# Reading a nanobody interface on FliT

The target is the flagellar protein FliT from a Verrucomicrobiales bacterium: MMKTDSTTTLLREWKRLSDAESTAITLRDWDELNRLLDEKSRLQGLLDDYEAEDYNAEGRALVSELINRTTLNQARLETEMTVVQGQIQDTDRAASNIRKVDQAYGAKPADNYWQTYS

The starting binder is a nanobody: QVQLVESGGGLVQAGDSLTLSCAASGRTYTIFGVGWFRQHPGKEREFVASIGTYSGRTYYADSVKGRFTISRDDVKNMVYLQMNSLKPEDTAVYYCAASLLPGRSDNAEYYDYWGQGTQVTVSS

Computed backbone of the complex, before any changes:
């Protein structure tokens, strides 16, 4: 398999994971979201071993799409976290899931949002 | 939309050490790699070092290997360039750059966002 075929295959799998992430966020299925984020992190690490020349036009279009999906998922997650915060009283499970998601998305400085509940 | 701000530049003497910082803000979750470039007076930007966001793999220009170390703090969205054993030849404006394409590159063309730069001056 050529490197350009391998990068395209990995990017298509990333797209599948991003679609599943969107669904998990909507359903507030935090356990599934955490599992998907772990798989995505592993895929992203594999892609880091490639160089810019290893992507063809399809691969670059997929990267652009995945960046857009990441942006949309982050915005939706922030919306869901606001709703969850309004519903949370003292649930440790919800607070734990918020910390895991914050680690995965690297929300800098989400001090007001995350720290208020931790 | 990502903003990068470099800091830590200044005037030092040959043999000194200096740490540059790059603070990323905005949609930082879209960044796949961060690199440092430098521009000597009257010359084009040249690659210094890069680090992959997920693998943590680092790459260095031959001129800085063994003296410079790139590192990152994922929680703070910070990338650092530790510069040891500085030489007058290291005098330049140092730029932080971020890539939206997975993988690494020493080619400035593959970096999508750039900071405004920080001056490092090494006197003999």
């Amino acid at each position: 398999m050529m490197k350009t075929d391998s990068t395209t295959t990995l990017l298509r799998e990333w797209k599948r994971l991003s679609d599943a992430e969107s669904t998990a966020i909507t359903l507030r299925d935090w356990d599934e979201l955490n599992r998907l984020l772990d798989e995505k992190s592993r895929l992203q690490g594999l892609l880091d071993d490639y160089e810019a020349e290893d992507y063809n036009a399809e691969g670059r279009a997929l990267v652009s799409e995945l960046i857009n999906r990441t942006t949309l998922n982050q915005a939706r997650l922030e919306t869901e976290m606001t709703v969850v915060q309004g519903q949370i009283q003292d649930t440790d499970r919800a607070a734990s899931n918020i910390r895991k998601v914050d680690q995965a998305y690297g929300a800098k400085p989400a001090d007001n949002y995350w720290q208020t509940y931790s | 939309q990502v903003q990068l701000v470099e800091s830590g530049g200044g005037l030092v003497q040959a043999g000194d050490s200096l740490t540059l910082s790059c603070a990323a803000s905005g949609r930082t979750y879209t960044i796949f790699g961060v690199g440092w470039f430098r521009q000597h007076p009257g010359k084009e930007r040249e690659f210094v070092a890069s680090i992959g966001t997920y693998s943590g793999r680092t790459y260095y220009a031959d001129s800085v290997k063994g003296r410079f170390t790139i590192s990152r703090d994922d929680v703070k969205n910070m990338v650092y360039l530790q510069m040891n054993s500085l030489k007058p030849e290291d005098t330049a404006v140092y730029y932080c750059a971020a890539s939206l394409l997975p993988g690494r590159s020493d080619n400035a063309e593959y970096y999508d966002y750039w900071g405004q730069g920080t001056q490092v001056t090494v006197s003999s």

The site is mostly helical. The binder's CDR1 lies against target W14, I67, T70, T71 and Q74, and CDR2 meets target Q44, D48 and D49. CDR3 reaches target L47, V63, I67 and the stretch from Y50 to Y55. Numbering is sequential along each chain, without an antibody scheme.

Every structure and binding outcome here comes from computation, and none from measurement. Each mutant is compared with the working design, the best so far.

## R57G and P102I

Q: Would ordering R57G with P102I give us a better binder?

A: No, a far worse one is predicted. Binder R57 forms a salt bridge with target D49, while P102 packs against target L47, Y55 and V63 and makes a backbone hydrogen bond to Y55. The mutant has no reliable pose. Losing the charge or the rigid ring could each be responsible.

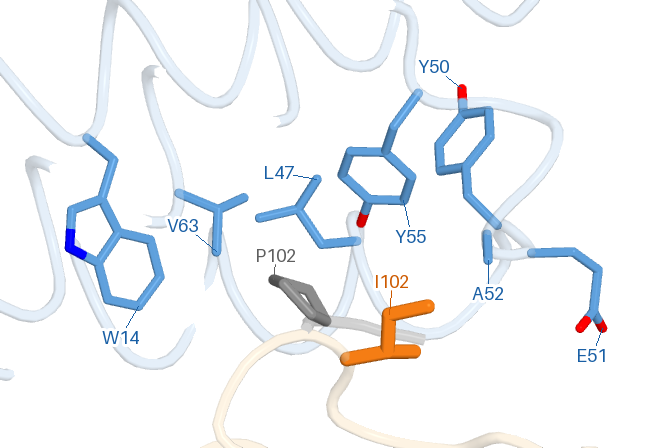
P102I, with the old side chain gray, the new one orange, and target residues including L47, Y55 and V63 blue. The close-ups each come from a single predicted structure, whose polar contacts are dashed; some don't hold up in repeat predictions, and the text doesn't count them.

## T28P and Y29Q

Q: With T28P and Y29Q, does the binder become less sticky?

A: No, it is predicted to be about equally sticky. Position 28 has no stable contact either way, and glutamine gives up Y29's packing on target T70, T71 and Q74. The pose shifts, losing other contacts but adding a backbone hydrogen bond from binder T53 to target D48, which may partly compensate. We keep neither replacement.

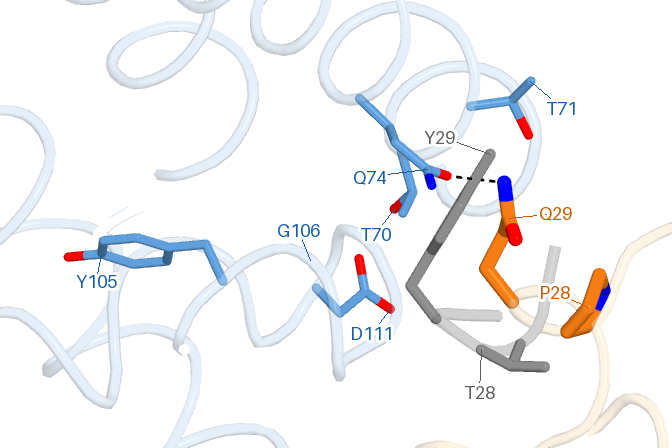
Y29Q and T28P near target T70, T71 and Q74.

## S55D and L101P

Q: What happens to binding when the binder carries S55D and L101P?

A: Predicted binding deteriorates sharply, and no credible pose remains. Binder S55 hydrogen-bonds to target D48, so aspartate would put acid beside acid. Binder L101 packs against target A52, Y55 and V63, and proline could both shrink that contact and distort the loop. We cannot apportion the blame.

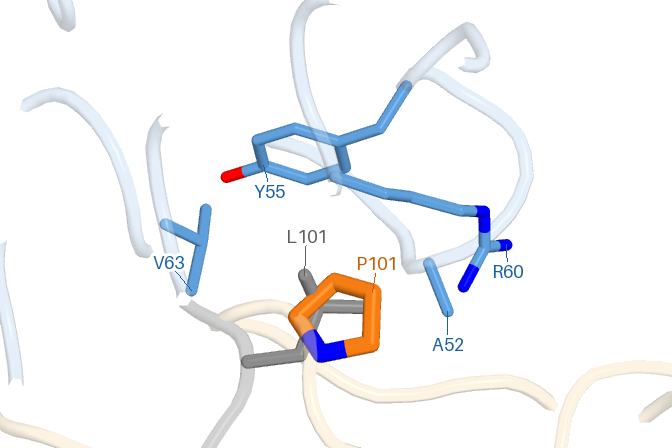
L101P with target A52, Y55, R60 and V63.

## Y54G

Q: Would Y54G make the binder better?

A: Probably not; modelled binding looks unchanged, so tyrosine stays. Glycine loses the packing and hydrogen bond to target Q44 but retains the backbone bond to target D48. In a shifted pose, binder T53 bonds to Q44 instead, suggesting that the ring is dispensable.

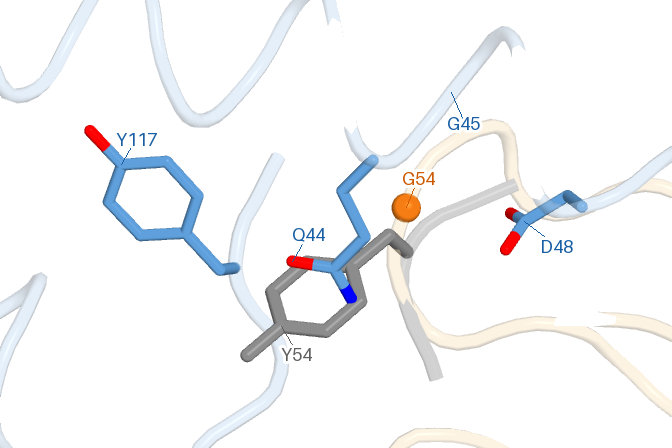
Y54G beside target Q44, G45 and D48.

## Y110E

Q: Would ordering Y110E give us a better binder?

A: Yes, a better one is predicted. Glutamate preserves tyrosine's packing on target A52 and adds a salt bridge with target R60. The pose shifts, and binder L101 also packs against R60. The new charge pair plausibly explains the gain, and Y110E enters the working design.

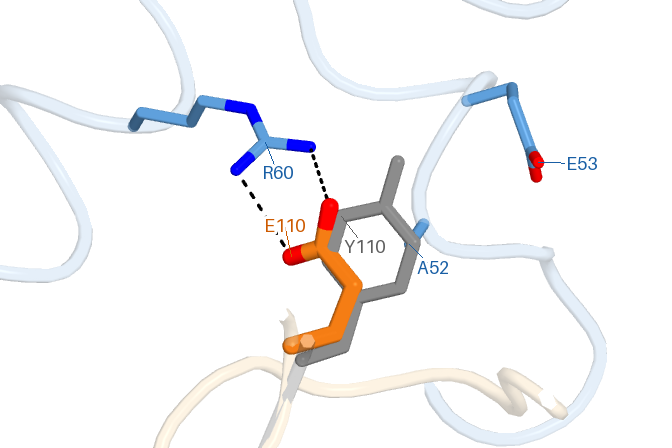
Y110E with target A52, E53 and R60.

## L100R

Q: With L100R, does the binder become less sticky?

A: No, it is predicted to become stickier, and we carry L100R forward. Both residues pack against target I67, which arginine can do with the hydrocarbon part of its side chain. No new contact explains the improvement.

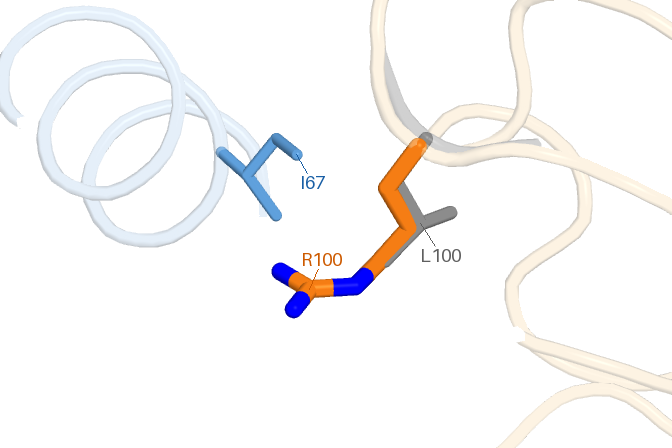
L100R beside target I67.

## P102F

Q: What happens to binding when the binder carries P102F?

A: Predicted binding deteriorates greatly. Proline sits against target L47, Y55 and V63, whereas phenylalanine yields no dependable pose. Isoleucine was also present in a mutant that lost its pose, so hydrophobicity seems insufficient. Proline's compact shape or its restraint on the backbone probably matters.

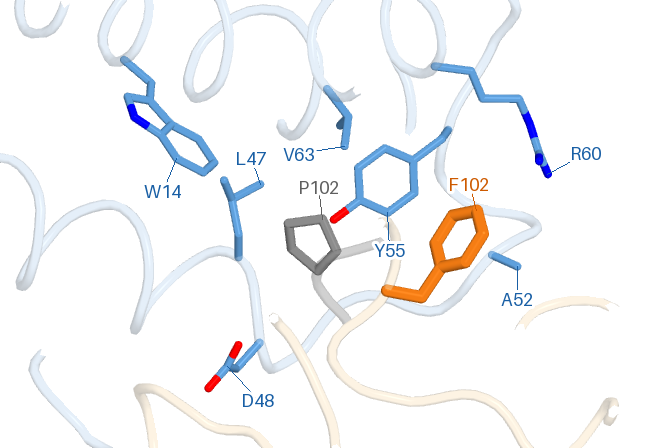
P102F among target W14, L47, Y55 and V63.

## L101R

Q: Would L101R make the binder better?

A: Probably not; modelled binding looks worse. Leucine packs against target A52, Y55, R60 and V63. Arginine loses that packing and brings a positive charge close to R60, which likely repels it. Binder P102 also loses its bond to target Y55, and binder F32 its contact with target I67.

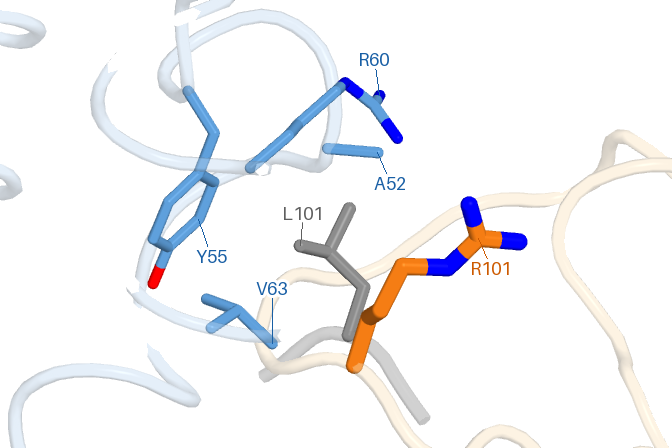
L101R with target A52, Y55, R60 and V63.

## T30W

Q: Would ordering T30W give us a better binder?

A: No, a worse one is predicted. Tryptophan keeps threonine's contact with target I67 and adds packing and a hydrogen bond to target T71. Binder Y54 gains packing on target D48, but binder F32 leaves target Q44. Perhaps the bulk disturbs its neighbors; the added contacts do not explain the decline.

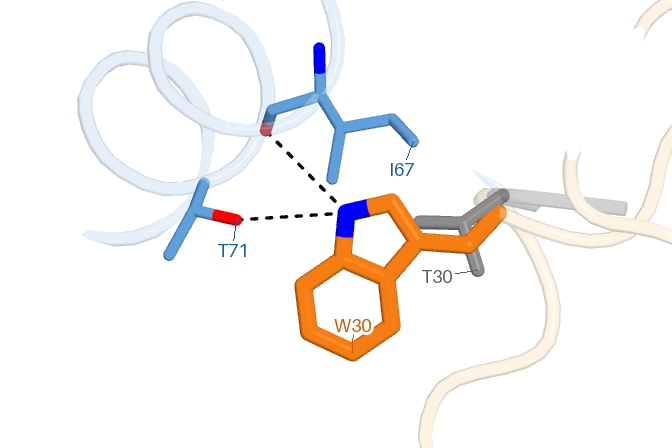
T30W against target I67 and T71.

## Y54G, with E110 and R100 in place

Q: With Y54G in this background, does the binder become less sticky?

A: No, predicted stickiness stays about the same, and the working design stands. Binder T53 again takes over the bond to target Q44, while losing its backbone bond to target D48. Binder G56 bonds to D48 and S55 packs on target G45, so the loop appears able to compensate.

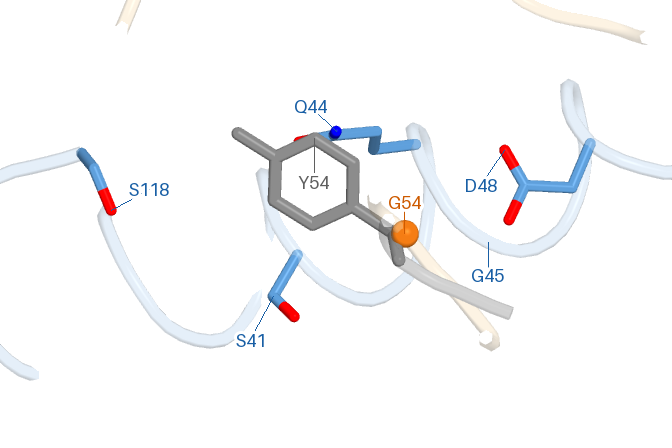
Y54G near target S41, Q44, G45 and D48.

## Y29G and E110I

Q: What happens to binding when the binder carries Y29G and E110I?

A: Predicted binding deteriorates. Glycine trades packing on target T70, T71 and Q74 for a backbone bond to Q74. Isoleucine touches target A52 and E53 but cannot form the R60 salt bridge. The pose shifts, bringing binder D106 near the like-charged target E53 and taking binder F32 off target Q44 and I67. Either replacement could contribute.

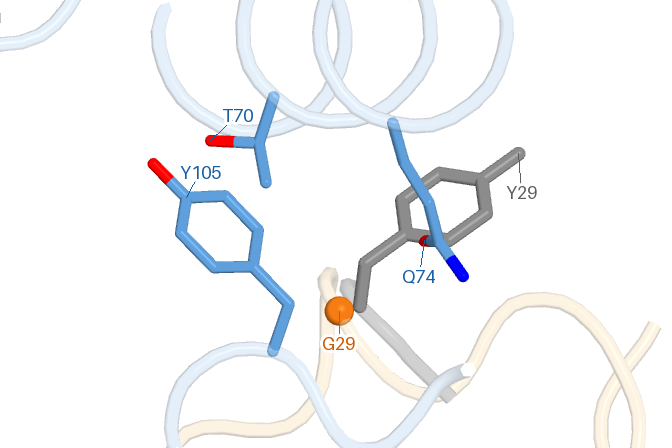
Y29G near target T70 and Q74, with the old binder laid onto the new pose.

## Y29H and Y54A

Q: Would Y29H with Y54A make the binder better?

A: Probably, yes; modelled binding improves, and both join the working design. Histidine keeps the packing on target T70, T71 and Q74 and adds hydrogen bonds to the last two, as suits a polar ring. Alanine still packs on target Q44 and bonds to target D48 through its backbone, but loses the Q44 hydrogen bond. Histidine's bonds are a tempting explanation, though neither replacement is tested alone.

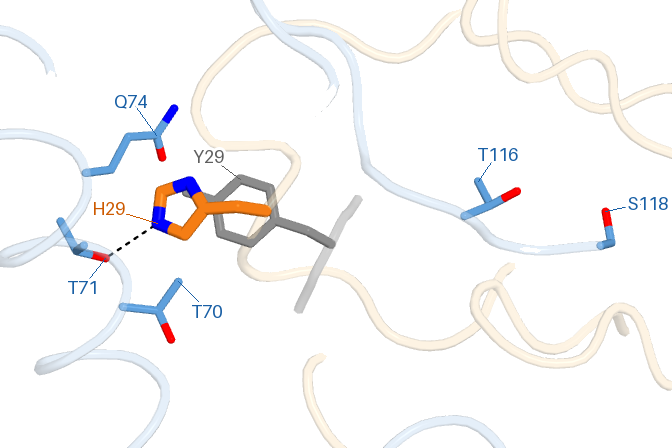
Y29H with target T70, T71 and Q74.

## T28Q

Q: Would ordering T28Q give us a better binder?

A: No, a worse one is predicted. Threonine has no lasting target contact, and glutamine only grazes target Y113. Binder G103 even gains a backbone bond with target L47, so the contacts leave this result unexplained.

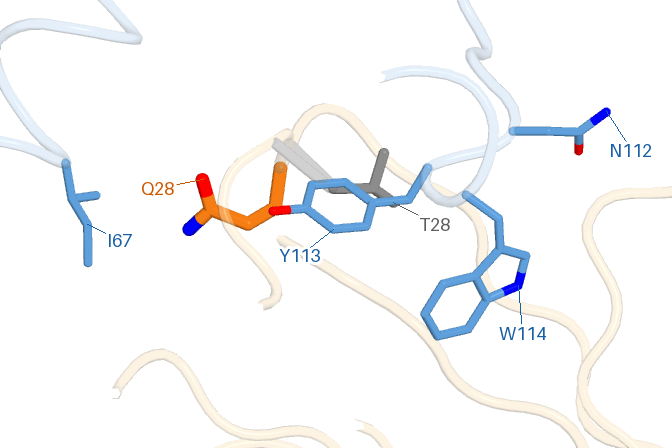
T28Q near target I67, N112, Y113 and W114.

## I31Y and T53I

Q: With I31Y and T53I, does the binder become less sticky?

A: No, it is predicted to become stickier, and we keep both. Position 31 makes no consistent contact before or after, and position 53 only brushes target D48 either way. Binder R57 gains packing on target D49. The benefit may be indirect, through loop shape, and cannot be assigned to one replacement.

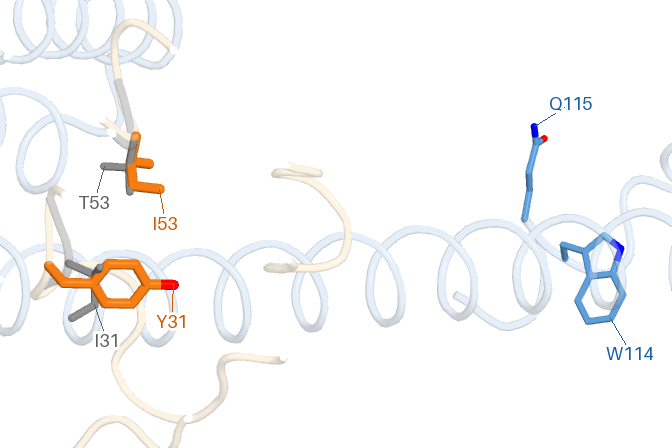
T53I and I31Y with target W114 and Q115.

## T30I and A54Y

Q: What happens to binding when the binder carries T30I and A54Y?

A: Predicted binding deteriorates. Isoleucine packs on target I67 as threonine does. Tyrosine keeps alanine's packing on target Q44 and adds packing on target S41 and hydrogen bonds to target Q44 and D48. These gains do not explain the decline. T30W also fared worse, which casts suspicion on position 30 without settling the matter.

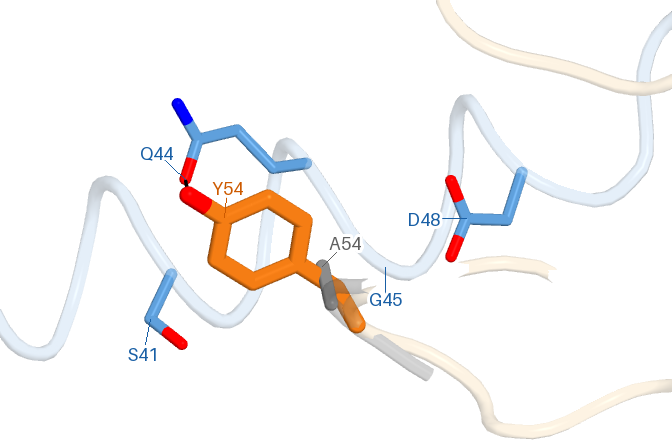
A54Y beside target S41, Q44, G45 and D48.

## What this target wants

The best design carries Y29H, I31Y, T53I, Y54A, L100R and Y110E, and is predicted to bind far better than the start: QVQLVESGGGLVQAGDSLTLSCAASGRTHTYFGVGWFRQHPGKEREFVASIGIASGRTYYADSVKGRFTISRDDVKNMVYLQMNSLKPEDTAVYYCAASRLPGRSDNAEEYDYWGQGTQVTVSS

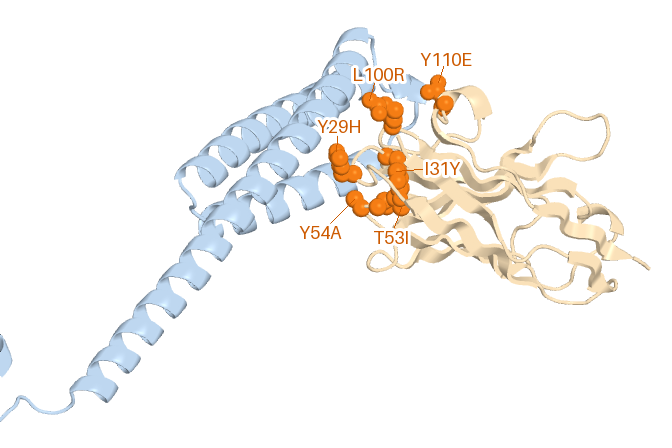
The final complex, with the target pale blue, the binder pale orange and side chains that differ from the start as orange spheres.

The predictions favor a compact hydrophobic core in CDR3: binder L101 against target A52, Y55, R60 and V63, and P102 against target W14, L47 and V63. Around it they favor complementary charges, with binder E110 facing target R60. Binder R57 and R104 pair with target D49 and E51, though neither is tested alone. Arginine is preferred to leucine at binder position 100 for reasons that remain unclear.

In CDR1, the favored design has a polar ring at 29 for target T71 and Q74, a small threonine at 30 on target I67, and F32 across target W14, Q44 and I67. In CDR2, S55 hydrogen-bonds to target D48, and a small residue suffices at 54.

The predictions discourage replacing binder P102, putting a positive charge at 101, and adding bulk at 30 or glutamine at 28. An acid facing target D48 is suspect too, although it appears only alongside another replacement.